# Fitting a nanobody to a DsrH/TusB sulfur relay protein

A tyrosine on a helix, with a phenylalanine about one turn farther along, marked the site on the target, a DsrH/TusB family sulfur relay protein from Kangiella. The binder was a nanobody (VHH) of 119 residues. Every structure here was modeled, and every binding outcome was computed from those models rather than measured.

Target sequence: MKTLYILNNPQLFNQCSSAMNEEDALLLIENAVLLSDQLEPRPNYFVLEEDLIARGLNNNLEWQTKNYEGFVQLTLDCDKSVSWL

Starting nanobody sequence: QVQLVESGGGLVQAGGSLRLSCAASGYTSRIIGEGWYRQAPGKERELVAGIMVRSGSTYYADSVKGRFTISRDNAKNTVYLQMNSLKPEDTAVYYCAALVDLGDVLLYWGQGTQVTVSS

Predicted complex (target, then binder):
Amino acid sequence: MKTLYILNNPQLFNQCSSAMNEEDALLLIENAVLLSDQLEPRPNYFVLEEDLIARGLNNNLEWQTKNYEGFVQLTLDCDKSVSWL
Amino acid sequence: QVQLVESGGGLVQAGGSLRLSCAASGYTSRIIGEGWYRQAPGKERELVAGIMVRSGSTYYADSVKGRFTISRDNAKNTVYLQMNSLKPEDTAVYYCAALVDLGDVLLYWGQGTQVTVSS
């Protein structure tokens, strides 16, 4: 079972990551995209491109990006999605 | 649970403009993103534009960039698609869709509104 974790609150990252299994996916949206400048990327970590652009972030740590279409596709590809607000 | 109702479609000459509206009701505080899709006869439904509700970040398909603008009135729970410089290729049924967090994030659809662009 593959779960998509959607995080919009950067302060909840530790709780979110501790709930995840290795096969799960993480998508950073809204203010949580700031973590992409702080934390090392992983193959299952994604950041919403539109929210990076809105905040003028350059993705210097080279996190994998998804746009809005990719966000929708992630929700369809995973067995379920959980918002970590 | 969430209901989406589109309006504003119609017939317009090439080069003209239309503004589509999508009013949401039910559990509207749970909407995290909204978008417009379109489907021409015999074609697959394609995402045209999207907006993240709380951040206001927007997405546009390449075929509509510079011509279409998505916006949202948060107080009215209504998303708009301003379509300018319309082309016959824009002819399609346009659907509003929302990503809604009800413990699982699911995509909800409106009924669709026809847009026809004549040359």

Residues were numbered sequentially along each chain, without an antibody numbering scheme. In the starting model, the target's Tyr68 met the binder's Glu34, Leu47, Met52 and Tyr59, while the target's Phe71 met the binder's Ile32, Met52 and Leu99. The binder's CDR2 loop faced the acidic target residues Glu30, Glu50 and Asp51, and CDR3 ran beside the target strand carrying Ser81 and Ser83. Each variant was made from, and compared with, the best design up to that point, called the parent sequence.

## 1. I32Y in CDR1

With I32Y introduced, the predicted affinity of the binder for the target rose. Isoleucine had rested against the target's Phe71, and tyrosine kept that contact while also reaching the target's Ile29. The larger ring probably covered this hydrophobic patch more fully. Nearby, the binder's Arg30 formed a salt bridge with the target's Glu30, although the backbone hydrogen bond between the binder's Glu34 and the target's Tyr68 was lost. The variant became the parent sequence.

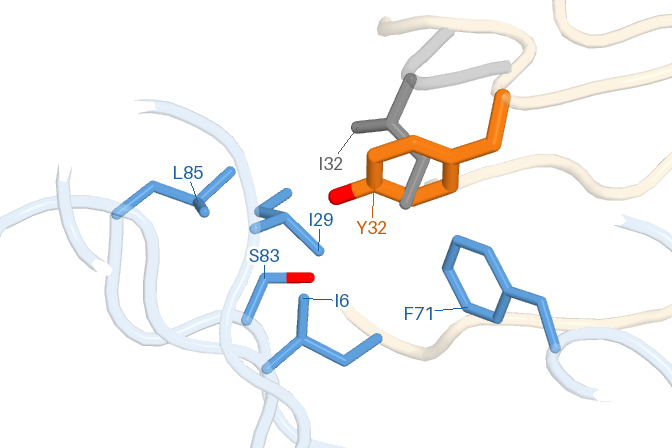
The I32Y mutation, with the old side chain in gray, the new one in orange and target residues, including Ile29 and Phe71, in blue. Only one of the repeated predictions is pictured each time, with dashes for its possible hydrogen bonds; the text goes by what most predictions agree on, which may be fewer bonds.

## 2. Y32K in CDR1

The Y32K variant was set against the parent sequence, and its predicted binding was far inferior. Lysine gave up the contacts with the target's Ile29 and Phe71 and paired with the target's Glu30, which lost its salt bridge to the binder's Arg30. A new backbone hydrogen bond between the binder's Gly103 and the target's Ser83 did not compensate. The mutation apparently traded one salt bridge for another at the cost of hydrophobic packing, and Tyr32 was retained.

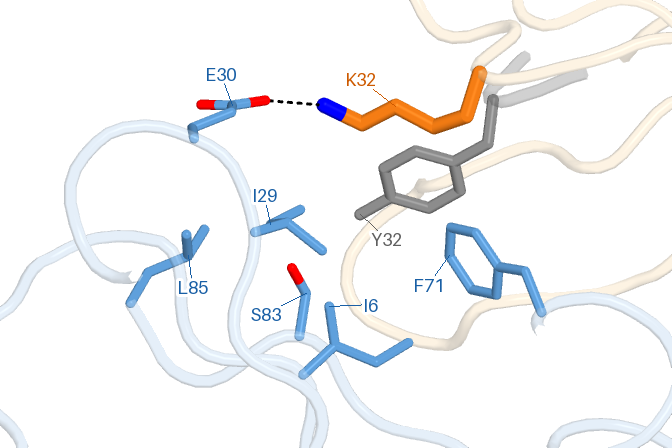
The Y32K mutation beside the target's Ile29, Glu30 and Phe71.

## 3. R30S in CDR1

The computed affinity conferred by R30S trailed that of the parent sequence. Arginine had reached the target's Glu30, whereas the short serine made no lasting contact. The binder's Gly35 also lost its backbone hydrogen bond to the target's Tyr68, and the binder's Met52 and Ser55 left the target's Glu50. In exchange, the binder's Tyr32 hydrogen-bonded to the target's Ser83, and its Asp104 met the target's Lys80. Such scattered changes suggested that shortening this side chain had shifted how the whole binder sat. Arg30 stayed.

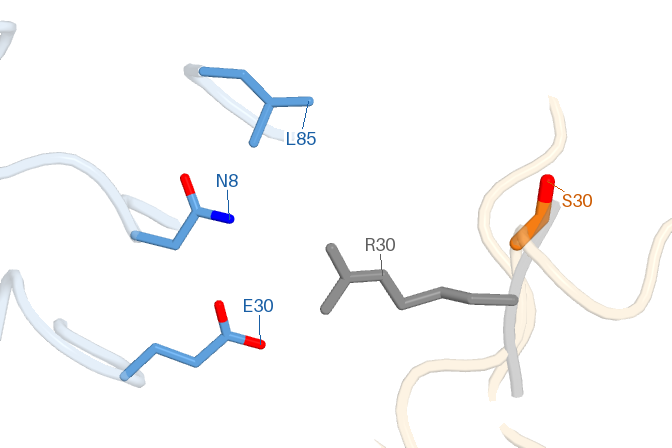
The R30S mutation with the target's Asn8, Glu30 and Leu85.

## 4. Y32L in CDR1

Once Y32L was introduced, the modeled affinity fell. Leucine lost the ring's contacts with the target's Ile29 and Phe71 and only grazed Ile6, Ser83 and Leu85 of the target. The binder gained hydrogen bonds from Glu34 to the target's Tyr68 and from Ser55 and Ser57 to the target's Asp51, but it lost the Arg30 salt bridge, the Gly35 hydrogen bond and the contact of Met52 with the target's Glu50. Hydrophobicity alone seemed insufficient without the reach of a ring, and the mutation was discarded.

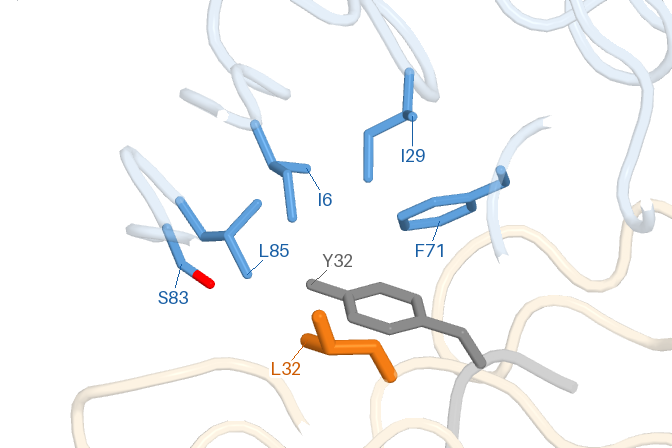
The Y32L mutation among the target's Ile6, Ile29, Phe71, Ser83 and Leu85.

## 5. E34L in CDR1

Compared with the parent sequence, the E34L variant was predicted to be the inferior binder. Both glutamate and leucine made only marginal contact with the target's Tyr68, so the contacts did not explain the decline. Glutamate may have helped to support the binder's own loops in a way that a nonpolar side chain could not. Glu34 was kept.

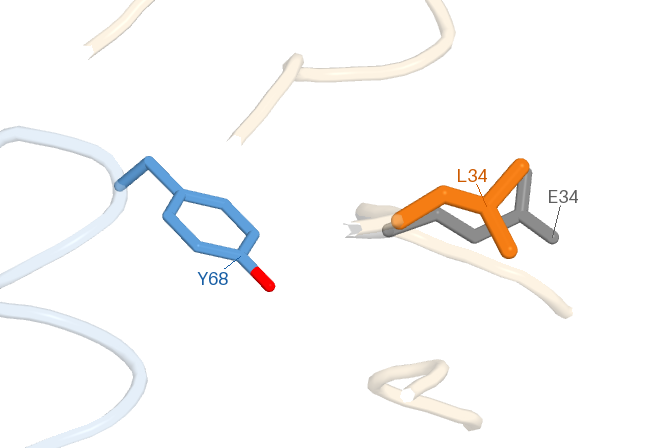
The E34L mutation next to the target's Tyr68.

## 6. L99Q in CDR3

The affinity predicted for L99Q trailed that of the parent sequence by a wide margin. Leucine had lain against the target's Phe71 and Thr75, on the same helix as Tyr68. The variant could not be placed reliably on the target, so no contacts could be assigned to glutamine. A polar amide is costly to bury without hydrogen-bonding partners, and it probably suited this largely nonpolar surface poorly. Leu99 remained.

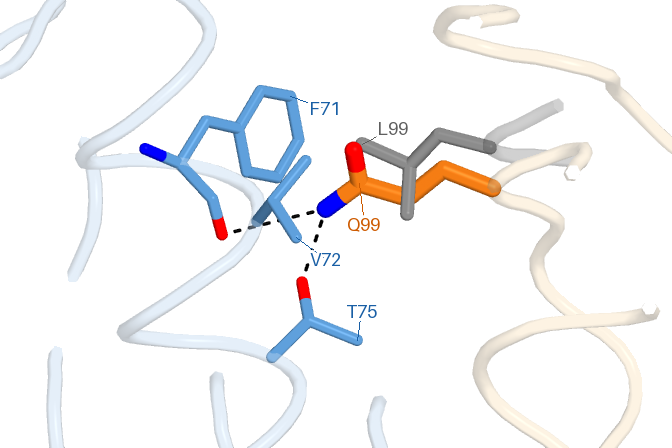
The L99Q mutation with the target's Phe71, Val72 and Thr75.

## 7. D104G in CDR3

With D104G in place, the computed affinity rose. Aspartate had hydrogen-bonded to the target's Ser81, including its backbone, while glycine merely brushed the target strand from Ser81 to Ser83. The gains came from its neighbors in the binder: Gly103 formed a backbone-to-backbone hydrogen bond with the target's Ser83, Val105 reached the target's Phe71, and Leu99 reached the target's Tyr68. Small, flexible glycine probably let CDR3 settle more closely, which outweighed the lost hydrogen bonds. The parent sequence now carried I32Y/D104G.

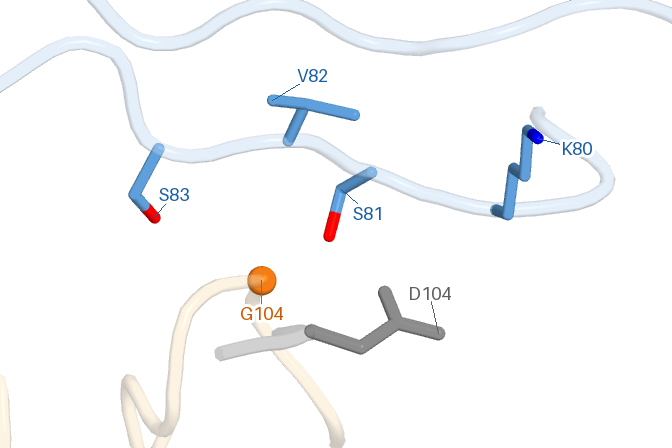
The D104G mutation alongside the target's Lys80, Ser81, Val82 and Ser83.

## 8. E34M in CDR1

When the E34M variant was set against the parent sequence, its modeled binding proved far inferior. Methionine, like glutamate, scarcely met the target's Tyr68. The binder's Arg30 lost its salt bridge, and its Met52 moved from the target's Leu48 to the target's Phe71. Since leucine had also been unfavorable, the role of Glu34 appeared to be indirect and poorly served by nonpolar replacements. It was again retained.

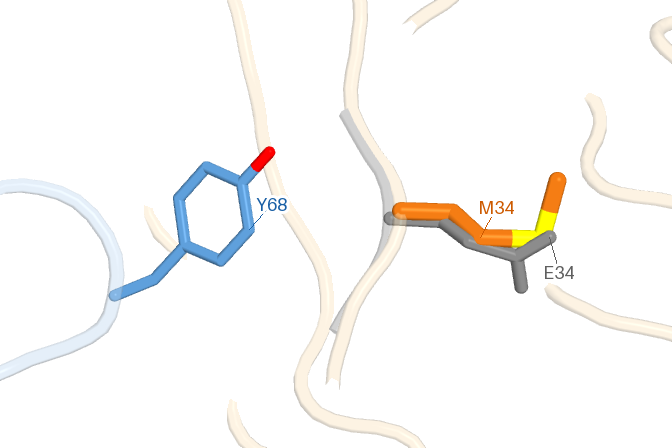
The E34M mutation next to the target's Tyr68.

## 9. Y32F in CDR1

The expected affinity conferred by Y32F fell short of that of the parent sequence. Phenylalanine contacted the target's Ile29 and Phe71 just as tyrosine had, so the contacts gave no reason for the difference. Because the two residues differ only by a hydroxyl, that group seemed to contribute, perhaps through extra reach or a polar interaction not evident in the model. Tyr32 stayed.

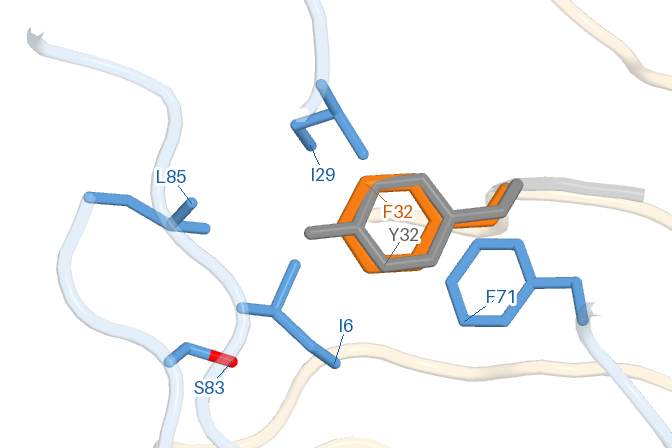
The Y32F mutation beside the target's Ile29 and Phe71.

## 10. G35S in CDR1

With G35S introduced, the predicted affinity fell sharply. Glycine had hydrogen-bonded to the target's Tyr68 through its backbone, and serine both hydrogen-bonded to that residue and pressed against it. However, the binder lost hydrogen bonds from Ser55 to the target's Glu50 and from Gly103 to the target's Ser83. Even a small side chain probably crowded the tyrosine and disturbed the fit on either side. Gly35 was preserved.

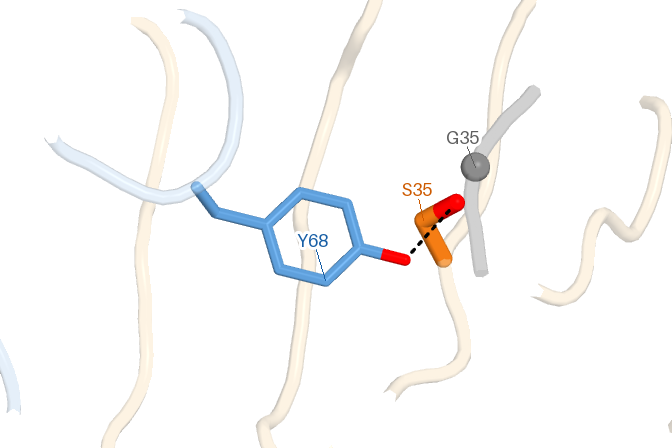
The G35S mutation next to the target's Tyr68.

## 11. A97G at the base of CDR3

Set against the parent sequence, the A97G variant was superior in computed binding. Alanine and glycine both lay at the very fringe of the target's Tyr68, and no change in contacts accounted for the gain. Removing the methyl group may have left more room for the tyrosine or relaxed the base of the loop. The mutation was carried forward, giving I32Y/A97G/D104G.

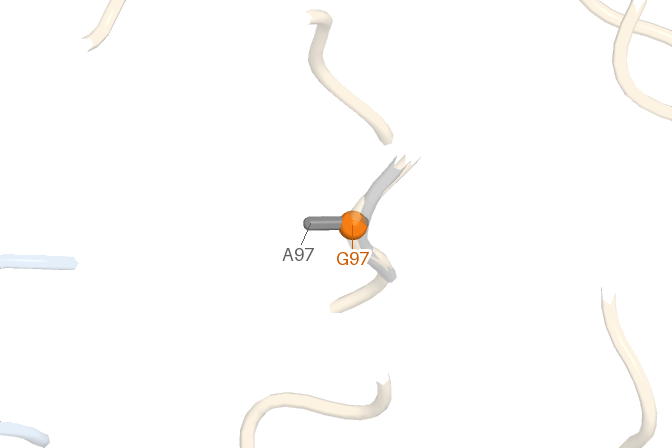
The A97G mutation, with no target residue near enough to be drawn.

## 12. Y32L in CDR1, on the updated parent sequence

The modeled affinity conferred by Y32L trailed that of the parent sequence. Leucine settled against the target's Leu85 and abandoned the target's Ile29 and Phe71. The binder lost the Arg30 salt bridge and the hydrogen bonds from Gly35 and framework residue Tyr37 to the target's Tyr68. New contacts from the binder's Glu34, Met52 and Ser55, to the target's Tyr68, Phe71 and Asp51 respectively, did not make up the difference. The preference for tyrosine thus survived the changes in CDR3, and Tyr32 was kept.

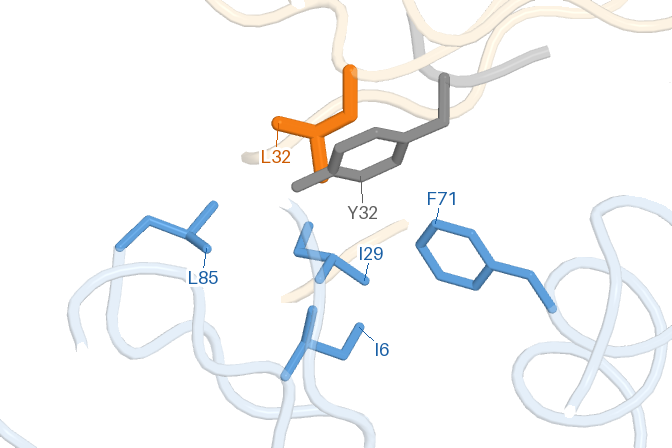
The Y32L mutation with the target's Ile6, Ile29, Phe71 and Leu85.

## 13. G104N in CDR3

After G104N was introduced, the predicted affinity dropped. Where glycine had only skimmed the target strand, asparagine leaned on the target's Lys80 and hydrogen-bonded to the backbone of the target's Ser81. The binder's Val105, however, lost contact with the target's Phe71. Neutral asparagine, like charged aspartate, had fared worse than glycine, which pointed to bulk or reduced flexibility as the likely problem. Gly104 remained.

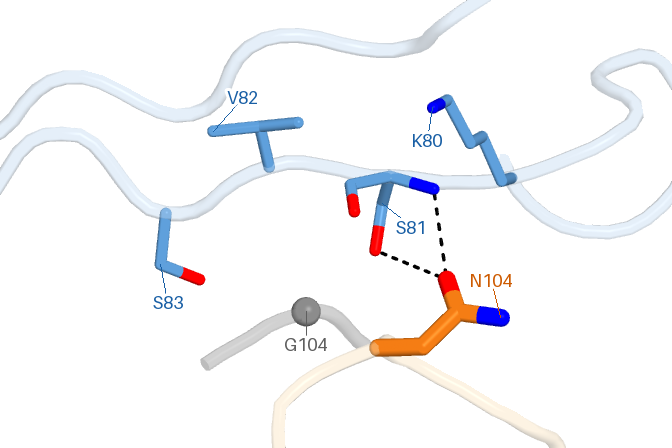
The G104N mutation alongside the target's Lys80, Ser81, Val82 and Ser83.

## 14. S57L in CDR2

The S57L variant was compared with the parent sequence, and its predicted binding was superior. Serine had touched the target in the starting model but had no persistent partner in this parent sequence. Leucine lay against the target's Glu50, to which the binder's Ser55 also gained a backbone hydrogen bond. Glutamate has nonpolar methylene groups beneath its charged tip, and these probably gave leucine a surface to cover. The parent sequence became I32Y/S57L/A97G/D104G.

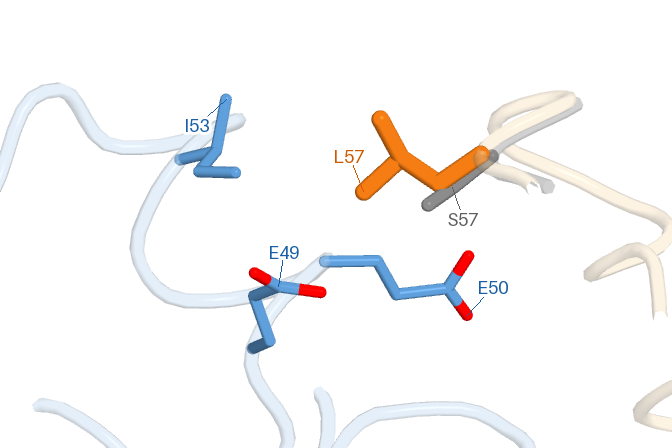
The S57L mutation with the target's Glu49, Glu50 and Ile53.

## 15. M52L in CDR2

The computed affinity conferred by M52L lagged behind that of the parent sequence. Methionine had spanned the target's Leu48, Glu50 and Tyr68, and leucine reached Glu50 and Tyr68 but missed Leu48. Added packing of the binder's Arg54 against the target's Glu30 and Glu50 did not offset this. The longer, unbranched methionine probably fitted the space better, and it was retained.

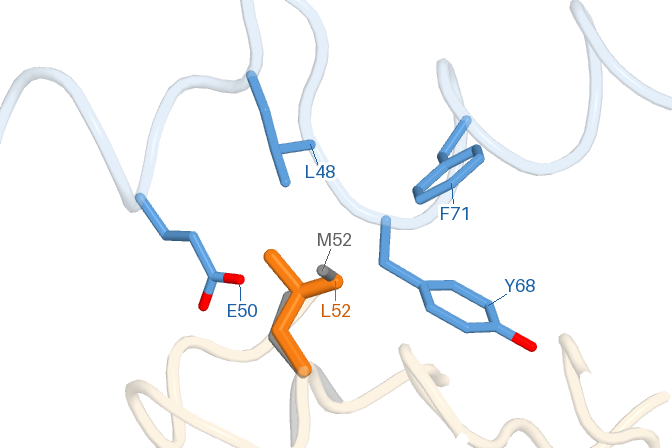
The M52L mutation among the target's Leu48, Glu50, Tyr68 and Phe71.

## 16. R30K in CDR1

With R30K introduced, the predicted affinity held roughly steady. Lysine made no lasting contact with the target, so the salt bridge to the target's Glu30 disappeared at little apparent cost. That bridge alone was therefore unlikely to explain the decline with serine. Length or positive charge near this acidic surface may have mattered more. With no clear gain, Arg30 was kept.

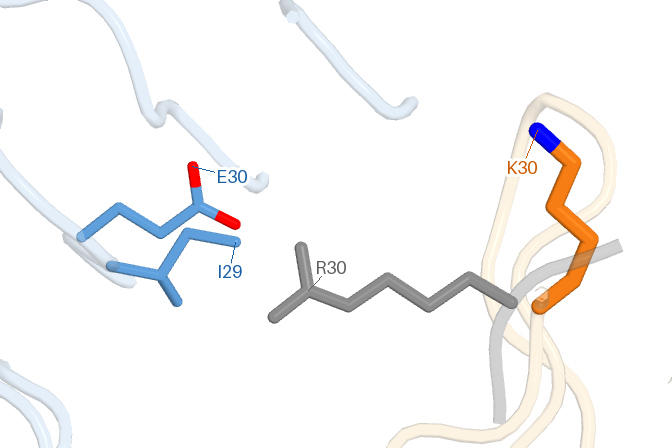
The R30K mutation beside the target's Ile29 and Glu30.

## The resulting design

The best design overall was I32Y/S57L/A97G/D104G. Its interface was modeled with confidence, and its predicted binding was far better than that of the starting nanobody.

Final nanobody sequence: QVQLVESGGGLVQAGGSLRLSCAASGYTSRIYGEGWYRQAPGKERELVAGIMVRSGLTYYADSVKGRFTISRDNAKNTVYLQMNSLKPEDTAVYYCGALVDLGGVLLYWGQGTQVTVSS

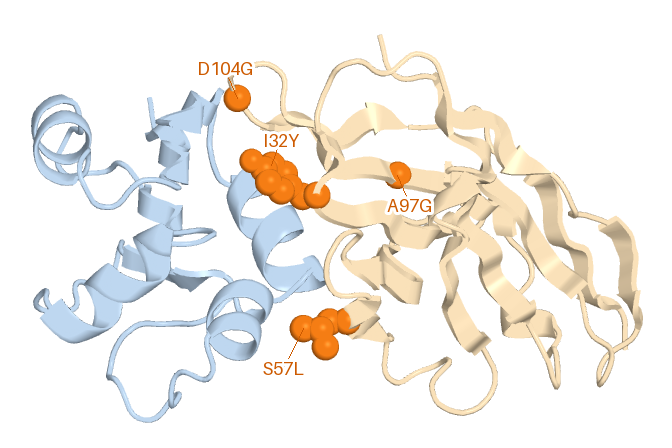
The final complex, with the target in pale blue, the binder in pale orange and the side chains that differ from the start as orange spheres.

## What the predictions favored

The target's Tyr68 and Phe71 lay at the heart of the modeled interface. Around Tyr68, the predictions favored a close enclosure formed by the binder's Leu47, Met52 and Leu99, with hydrogen bonds from Tyr37 and the Gly35 backbone. Glycine was preferred at binder positions 35 and 97, and long, flexible methionine at 52. Phe71 was best covered by the binder's Leu99, Val105 and Tyr32, the last also reaching the target's Ile29.

Toward the target's acidic Glu30, Glu50 and Asp51, the predictions favored arginine or lysine at binder position 30 and leucine at 57. The binder's Arg54 supplied salt bridges there, although it was never varied. Along the target's Ser81 and Ser83, the favored arrangement was glycine at binder position 104, flanked by backbone hydrogen bonds from Gly103 and Val105.

The binder changes to avoid were lysine, leucine or even phenylalanine in place of Tyr32, a polar amide at 99, nonpolar replacements for Glu34, a short side chain at 30, leucine at 52, and added bulk at 35 or 104. In these predictions, a new hydrogen bond or salt bridge was rarely worth a poorer fit around the target's two aromatic rings.